# Nanobody variants against the laminin G-like domain of mouse Crumbs homolog 2

Target, a laminin G-like domain of mouse protein crumbs homolog 2: PAATFGLGGATSSASFLLHQLGPNLTVSFFLRTREPAGLLLQFANDSVASLTVFLSEGQIRAEGLGHPAVVLPGRWDDGLPHLVMLSFGPDQLQDLGQRLYVGGRFYPDDTQLWGGPFRGCLQDLQLNSIHLPFFSSPMENSSWPSELEAGQSSNLTQGC

Starting nanobody (VHH): DVQLVESGGGLVQPGGSLRLSCAASGRTFSIKAMGWFRQAPGKEREFIGAIYFRLRLTYYALSEKGRFTISRDNSKNTLYLQMNSLRPEDTAVYYCAASRRDSMDPEDIDYWGQGTLVTVSS

Folding the sequences together gives this model.
């Protein structure tokens, strides 16, 4: 499953509440974009960011949990699909919080520190083995993962 | 001031597994990230993945997720690369690298190991 963020100049976002994610967390997705900046993923305690993964100057950065940003090697904004895979140890999960934002926040101005809302495609976003559903809800999808509750989302387009 | 010594390379059949070790010695408290690179004959050096110590974040650049796993022991002085389901195209010299910054861009790497050769051949 793939979702396009920012099509036609729209400001796009998705959010989820997370429950019972393992003792470990692995995050993986394919990224395709021509933009050098933009919010990819953000974990939060309620509305307060705890860990943010974002594009800056064509590079992916991860910052939070009381630490400076780390830079992930690669070329990320060339319009080609790229796999991003991150793993976190068990002593960090309680500090990540239970809210996950993808591609943006409900109010786009809240993303200014991380390059604004994402424009591009995310494909096969997974937390551990759990695909994040962008285009269904628990009400209409009996296979909705029990580890997730749907939050607000807007302006996503199915596909790349 | 910091020295990195790789070990565990060798000849392995396709489909096999191998665990590489990188022992760090010296002023290791200054290291913020460690990772693995490889270089096949006639090719450019390729980043495999890294652990960023302060975030305890592990990142993998290779598209073949699930075959390679990076870990560090409790002493924090040894980095491992577990390679499973090995293929002939994995034949390369594998290098350990360390940075005093939260970056594994090649220009930010302060220390390189000597490399250990892995040959995947029947």
């Amino acid at each position: 499953p793939a979702a396009t963020f920012g099509l036609g100049g729209a400001t796009s976002s998705a959010s989820f509440l997370l429950h019972q994610l393992g003792p470990n967390l692995t995050v993986s997705f394919f990224l395709r974009t021509r933009e050098p900046a933009g919010l990819l993923l953000q974990f939060a305690n309620d509305s307060v960011a705890s860990l943010t993964v974002f594009l800056s100057e064509g590079q992916i950065r991860a910052e939070g949990l009381g630490h400076p940003a780390v830079v992930l090697p690669g070329r990320w904004d060339d319009g080609l699909p790229h796999l991003v895979m991150l793993s976190f140890g068990p002593d960090q999960l309680q500090d990540l919080g239970q809210r996950l934002y993808v591609g943006g926040r409900f109010y786009p101005d809240d993303t200014q520190l991380w390059g604004g809302p994402f424009r591009g495609c995310l494909q096969d976003l997974q937390l551990n083995s759990i695909h994040l559903p962008f285009f269904s809800s628990p009400m209409e999808n009996s296979s909705w993962p029990s580890e997730l509750e749907a939050g607000q989302s807007s302006n996503l387009t199915q596909g790349c | 001031d910091v020295q990195l010594v790789e070990s565990g390379g060798g000849l392995v059949q396709p489909g096999g597994s191998l665990r590489l070790s990188c022992a760090a010695s010296g002023r290791t408290f200054s290291i913020k990230a460690m990772g693995w690179f490889r270089q096949a004959p006639g090719k450019e050096r390729e980043f495999i993945g890294a652990i960023y110590f302060r975030l305890r974040l592990t990142y993998y650049a290779l598209s073949e997720k699930g075959r390679f796993t990076i870990s560090r022991d409790n002493s924090k002085n040894t980095l491992y690369l577990q390679m499973n389901s090995l293929r002939p195209e994995d034949t390369a010299v594998y290098y350990c690298a360390a940075s005093r910054r939260d970056s594994m861009d090649p220009e930010d790497i302060d220390y390189w190991g000597q490399g250990t050769l892995v040959t995947v051949s029947s």

The site was built around two target strand segments, V70 to L72 and L83 to F88, flanked by loop residues H67, P73 and W76 and by helical D91 and Q92. The binder's CDR2 covered the hydrophobic side chains, while its T58 and framework Y60 paired with the backbone of target S87 and M85. From CDR3, binder D102 paired with the backbone of target V71.

Residues are numbered sequentially along each chain, not by an antibody scheme. All structures and mutation effects came from computational prediction rather than measurement. The starting nanobody served as the first lead.

## 1. D102->I/S103->T

The calculation strongly disfavored the CDR3 mutations D102->I/S103->T. Binder D102 had rested against target V70 and hydrogen-bonded to the V71 backbone, while binder S103 only grazed V71. The variant could not be placed reliably. Adjacent β-branched residues may have distorted the loop, though neither mutation was tested alone.

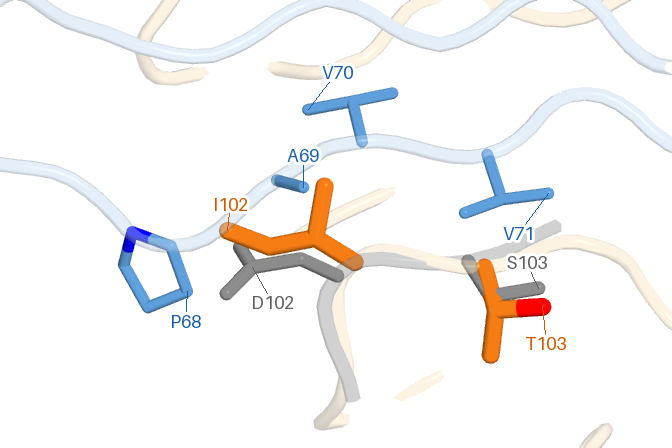
D102->I/S103->T near target P68, A69, V70 and V71, with old side chains in gray, new ones in orange and target residues in blue. In every panel, a dashed line is a polar contact in that particular model; a bond that most other predictions lack is treated as absent in the text.

## 2. F29->S/L55->I

Predicted affinity was higher with F29->S/L55->I, which became the current lead. In CDR2, L55 had touched target A62, H67 and V70. Isoleucine met target L51 and H67 instead and kept the backbone hydrogen bond to Q92, so its shape may have suited this hydrophobic recess better. Binder position 29, in CDR1, had no consistent target contact before or after, although an indirect contribution remained possible.

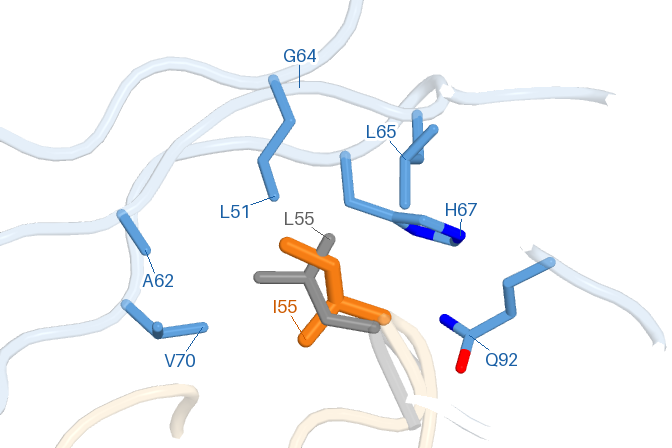
L55->I among target L51, A62, H67, V70 and Q92.

## 3. R56->H/D105->Q

R56->H/D105->Q was predicted to be highly deleterious. In the current lead, R56 formed a salt bridge with target D91 and lay against Q92, while binder D105 in CDR3 hydrogen-bonded to target Q59. No dependable binding mode emerged. Histidine is shorter than arginine and mostly uncharged, making loss of the salt bridge one plausible cause.

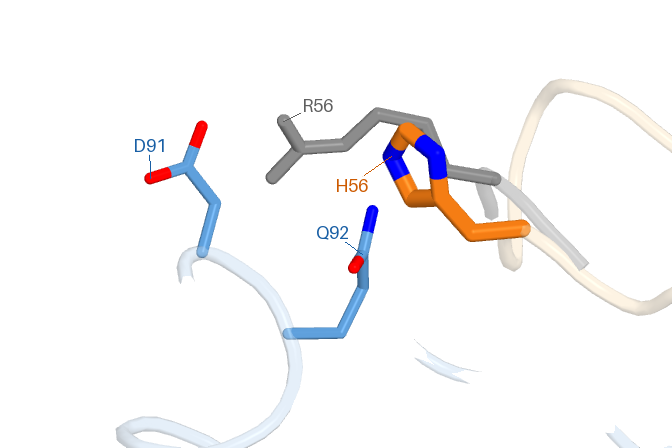
R56->H beside target D91 and Q92.

## 4. L57->I/D105->W

With L57->I/D105->W, predicted affinity fell sharply. Binder L57 had nestled against target L86 and F88, but the variant's position was too uncertain to assign new contacts. Branching near the backbone may have spoiled that fit, or tryptophan may have been too bulky where aspartate had met target Q59.

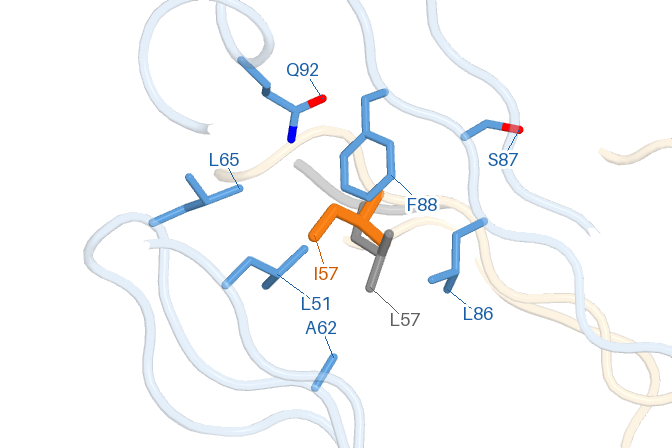
L57->I with target L51, A62, L86 and F88.

## 5. L57->M/S103->V

The pair L57->M/S103->V was disfavored by the calculation. Binder M57 retained target L86 and F88 and also reached A62, whereas binder V103 gave up the marginal contact with target V71. Elsewhere, hydrogen bonds from the binder's R56 backbone to target Q92 and from its D105 to target Q59 disappeared. The extra hydrophobic contact apparently did not offset these losses.

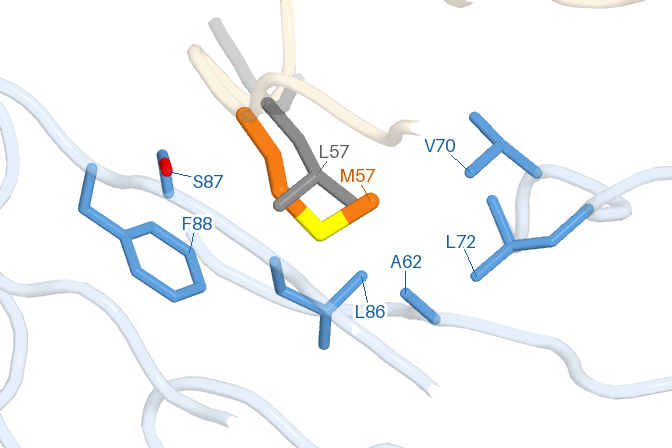
L57->M alongside target A62, L86 and F88.

## 6. R56->I/T58->I

Predicted affinity was much lower for R56->I/T58->I. Binder I56 still touched target Q92 but lost the backbone hydrogen bond to it and the salt bridge to D91. Binder I58 leaned on target S87 without threonine's backbone pairing. Binder I55 also lost its bond to target Q92, and binder Y59 left target P73 and L86, suggesting that the polar contacts had helped hold CDR2 in register.

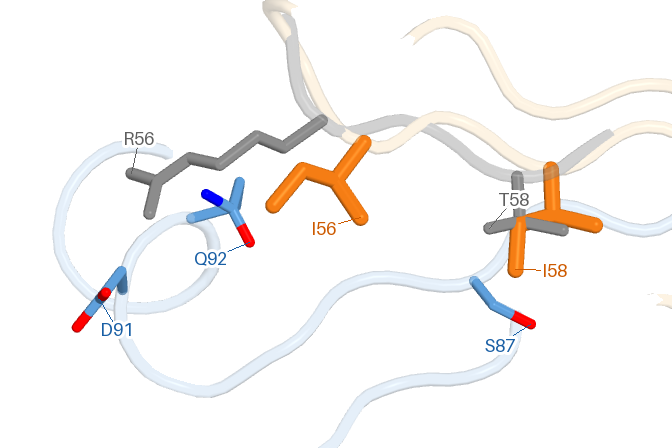
R56->I/T58->I next to target S87, D91 and Q92.

## 7. I55->T/L57->T

The mutations I55->T/L57->T were heavily disfavored. The binder's I55 had contacted target L51 and H67, and its L57 had covered target L86 and F88. The prediction gave no trustworthy complex. Smaller and more polar, threonine was probably a poor match for this largely hydrophobic surface at one or both positions.

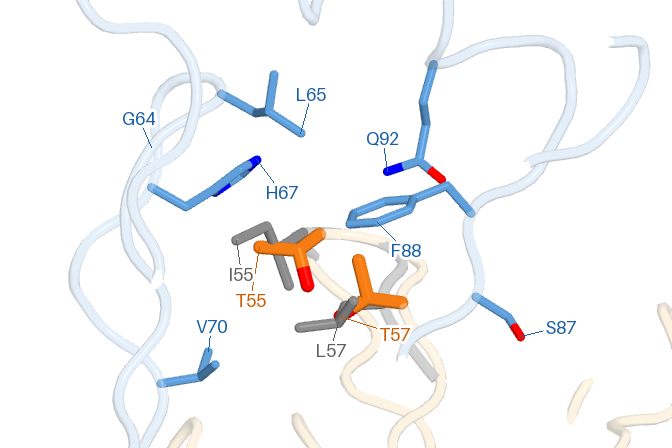
I55->T/L57->T, overlaid on the earlier design's pose, near target H67, V70, F88 and Q92.

## 8. R54->L/S103->T

A large drop in predicted affinity followed R54->L/S103->T. Binder R54, in CDR2, had lain against target H67 and bonded to it through the backbone, while binder S103 made little contact. Those contacts did not readily explain why the variant lacked a reliable placement. S103->T also appeared in variant 1, so it may have contributed.

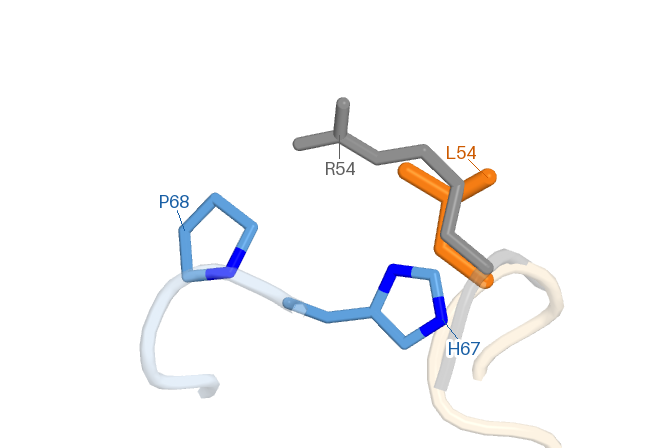
R54->L beside target H67 and P68.

## 9. Y52->L/L57->T

Y52->L/L57->T was predicted to be severely deleterious. Binder Y52, in CDR2, had spanned target V70 and L72 and hydrogen-bonded to the V71 backbone. Leucine has neither ring nor hydroxyl, and threonine at binder position 57 again offered less to target L86 and F88. Either could explain why no convincing arrangement was found.

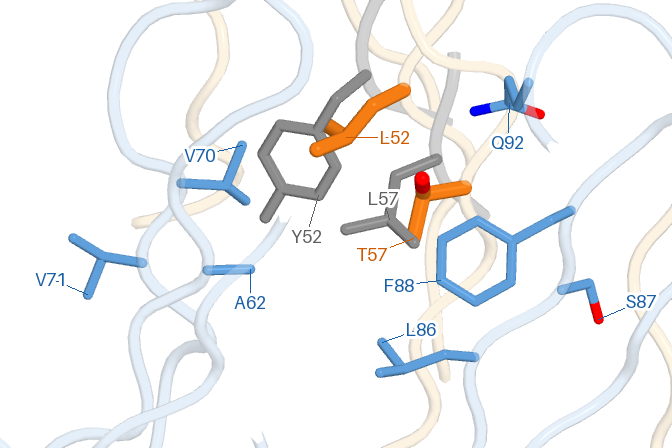
Y52->L/L57->T among target V70, V71, L86 and F88.

## 10. Y52->F/I55->L

The calculation disfavored Y52->F/I55->L. Binder F52 stayed on target V70 and L72 but, lacking a hydroxyl, lost the bond to V71. The restored binder L55 touched target L65, H67 and V70, leaving L51. Backbone hydrogen bonds from binder R56 and T58 to target Q92 and S87 also vanished, as did the contact of binder Y59 with target L86, which suggested a wider shift of CDR2.

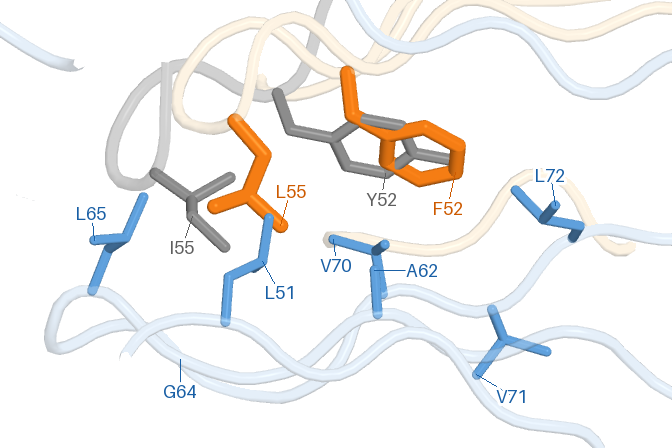
Y52->F/I55->L with target L51, L65, V70, V71 and L72.

## 11. T58->H/Y59->N

For T58->H/Y59->N, predicted affinity was far lower. Binder Y59 had engaged target L72, P73, W76 and L86 and hydrogen-bonded to the P73 backbone, while binder T58 paired with target S87. The variant's placement was unresolved. Asparagine probably could not fill the tyrosine's space, though the histidine may have added to the damage.

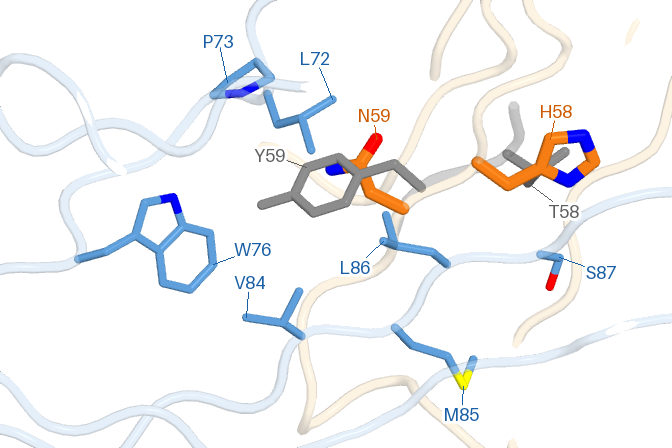
T58->H/Y59->N, superimposed on the earlier design's pose, near target L72, P73, W76, L86 and S87.

## 12. Y52->F/R54->D

Y52->F/R54->D was predicted to be neutral and was not carried forward. Binder F52 again kept its ring contacts and lost the bond to target V71. Binder D54 preserved both the packing and the backbone bond with target H67, suggesting that positive charge was unnecessary there. The result also pointed to I55->L as the likelier liability in variant 10, unless D54 masked a cost of F52.

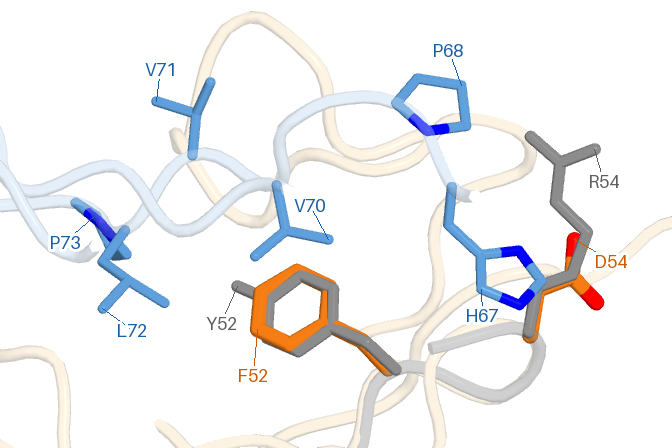
Y52->F/R54->D beside target H67, V70, V71 and L72.

## 13. L57->W/Y59->L

L57->W/Y59->L was strongly disfavored. Binder W57 reached target L51, A62, L65 and V70, keeping F88 but leaving L86. Binder L59 touched target V70, L72 and L86 but lost P73, W76 and the hydrogen bond. Binder Y52 also parted from target L72, and binder R54 from target H67. The large indole may have gained its contacts by displacing the rest of the loop.

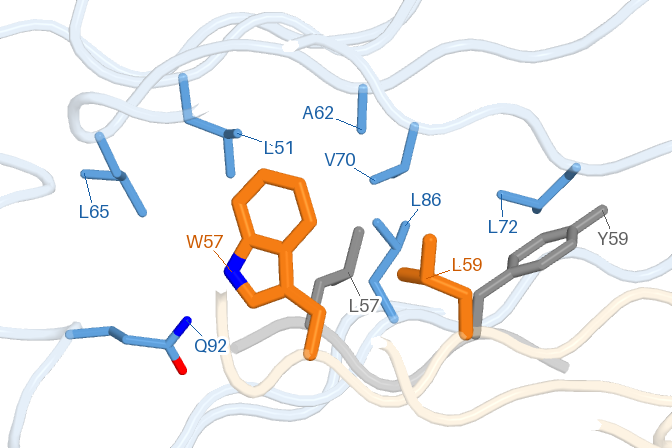
L57->W/Y59->L among target L51, A62, L65, V70, L72 and L86.

## 14. R54->Q/D102->M

Predicted affinity dropped steeply with R54->Q/D102->M. The replaced binder residues had made backbone hydrogen bonds to target H67 and V71, respectively, and no credible complex remained. Because variant 1 also replaced D102 and fared similarly, the aspartate may have supported the shape of CDR3, although neither variant isolated it.

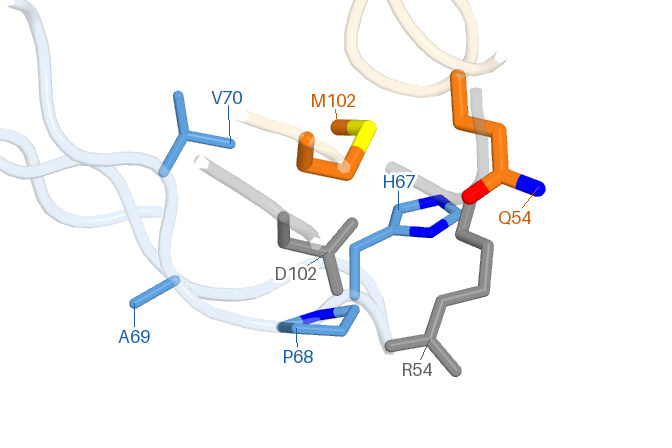
R54->Q/D102->M near target H67, P68, A69 and V70.

## 15. R54->N/D105->L

R54->N/D105->L was predicted to be beneficial and became the current lead. Binder N54 kept the same contacts with target H67 as arginine. Binder L105 exchanged the hydrogen bond to target Q59 for packing against V71 and P73. Covering that nonpolar patch with a medium-sized aliphatic side chain was the likelier source of the gain, but the mutations were not separated.

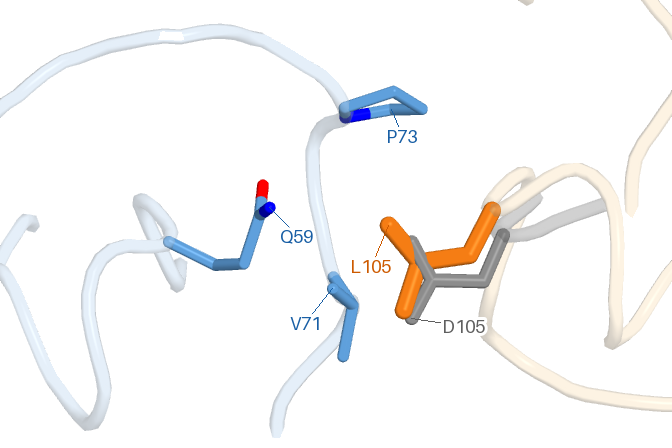
D105->L with target Q59, V71 and P73.

## The final design and what the target wants

The best design overall was variant 15: DVQLVESGGGLVQPGGSLRLSCAASGRTSSIKAMGWFRQAPGKEREFIGAIYFNIRLTYYALSEKGRFTISRDNSKNTLYLQMNSLRPEDTAVYYCAASRRDSMLPEDIDYWGQGTLVTVSS

It carried F29->S/R54->N/L55->I/D105->L, and its predicted affinity was far higher than that of the start. In its modelled interface, which was of moderate confidence, binder I55 lay against target H67 and V70, so the earlier L51 contact appeared dispensable. Binder S103 and M104 also rested on target V71 and P73, respectively.

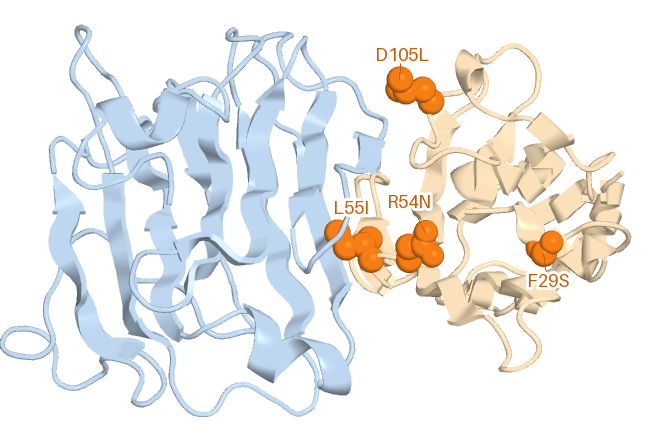
The final complex, with the target in pale blue, the binder in pale orange and side chains that differ from the start as orange spheres.

The predictions favored a hydrophobic CDR2 surface held in register by polar contacts. On the binder, that meant an aromatic ring at 52 over target V70 and L72, isoleucine at 55, leucine at 57 against target L86 and F88, and tyrosine at 59 beside target P73 and W76. They also favored keeping binder R56 opposite target D91, the backbone pairing of binder T58 and Y60 with target S87 and M85, and binder D102 along target V71. Binder position 54 accepted asparagine or aspartate, and leucine at 105 appeared to suit target V71 and P73.

Because mutations came in pairs, these preferences remained inferences. The calculation disfavored variants that made the hydrophobic positions smaller and more polar, put tryptophan at binder position 57 or 105, introduced β-branching at 57 or 103, or replaced the binder's R56, T58, Y59 or D102.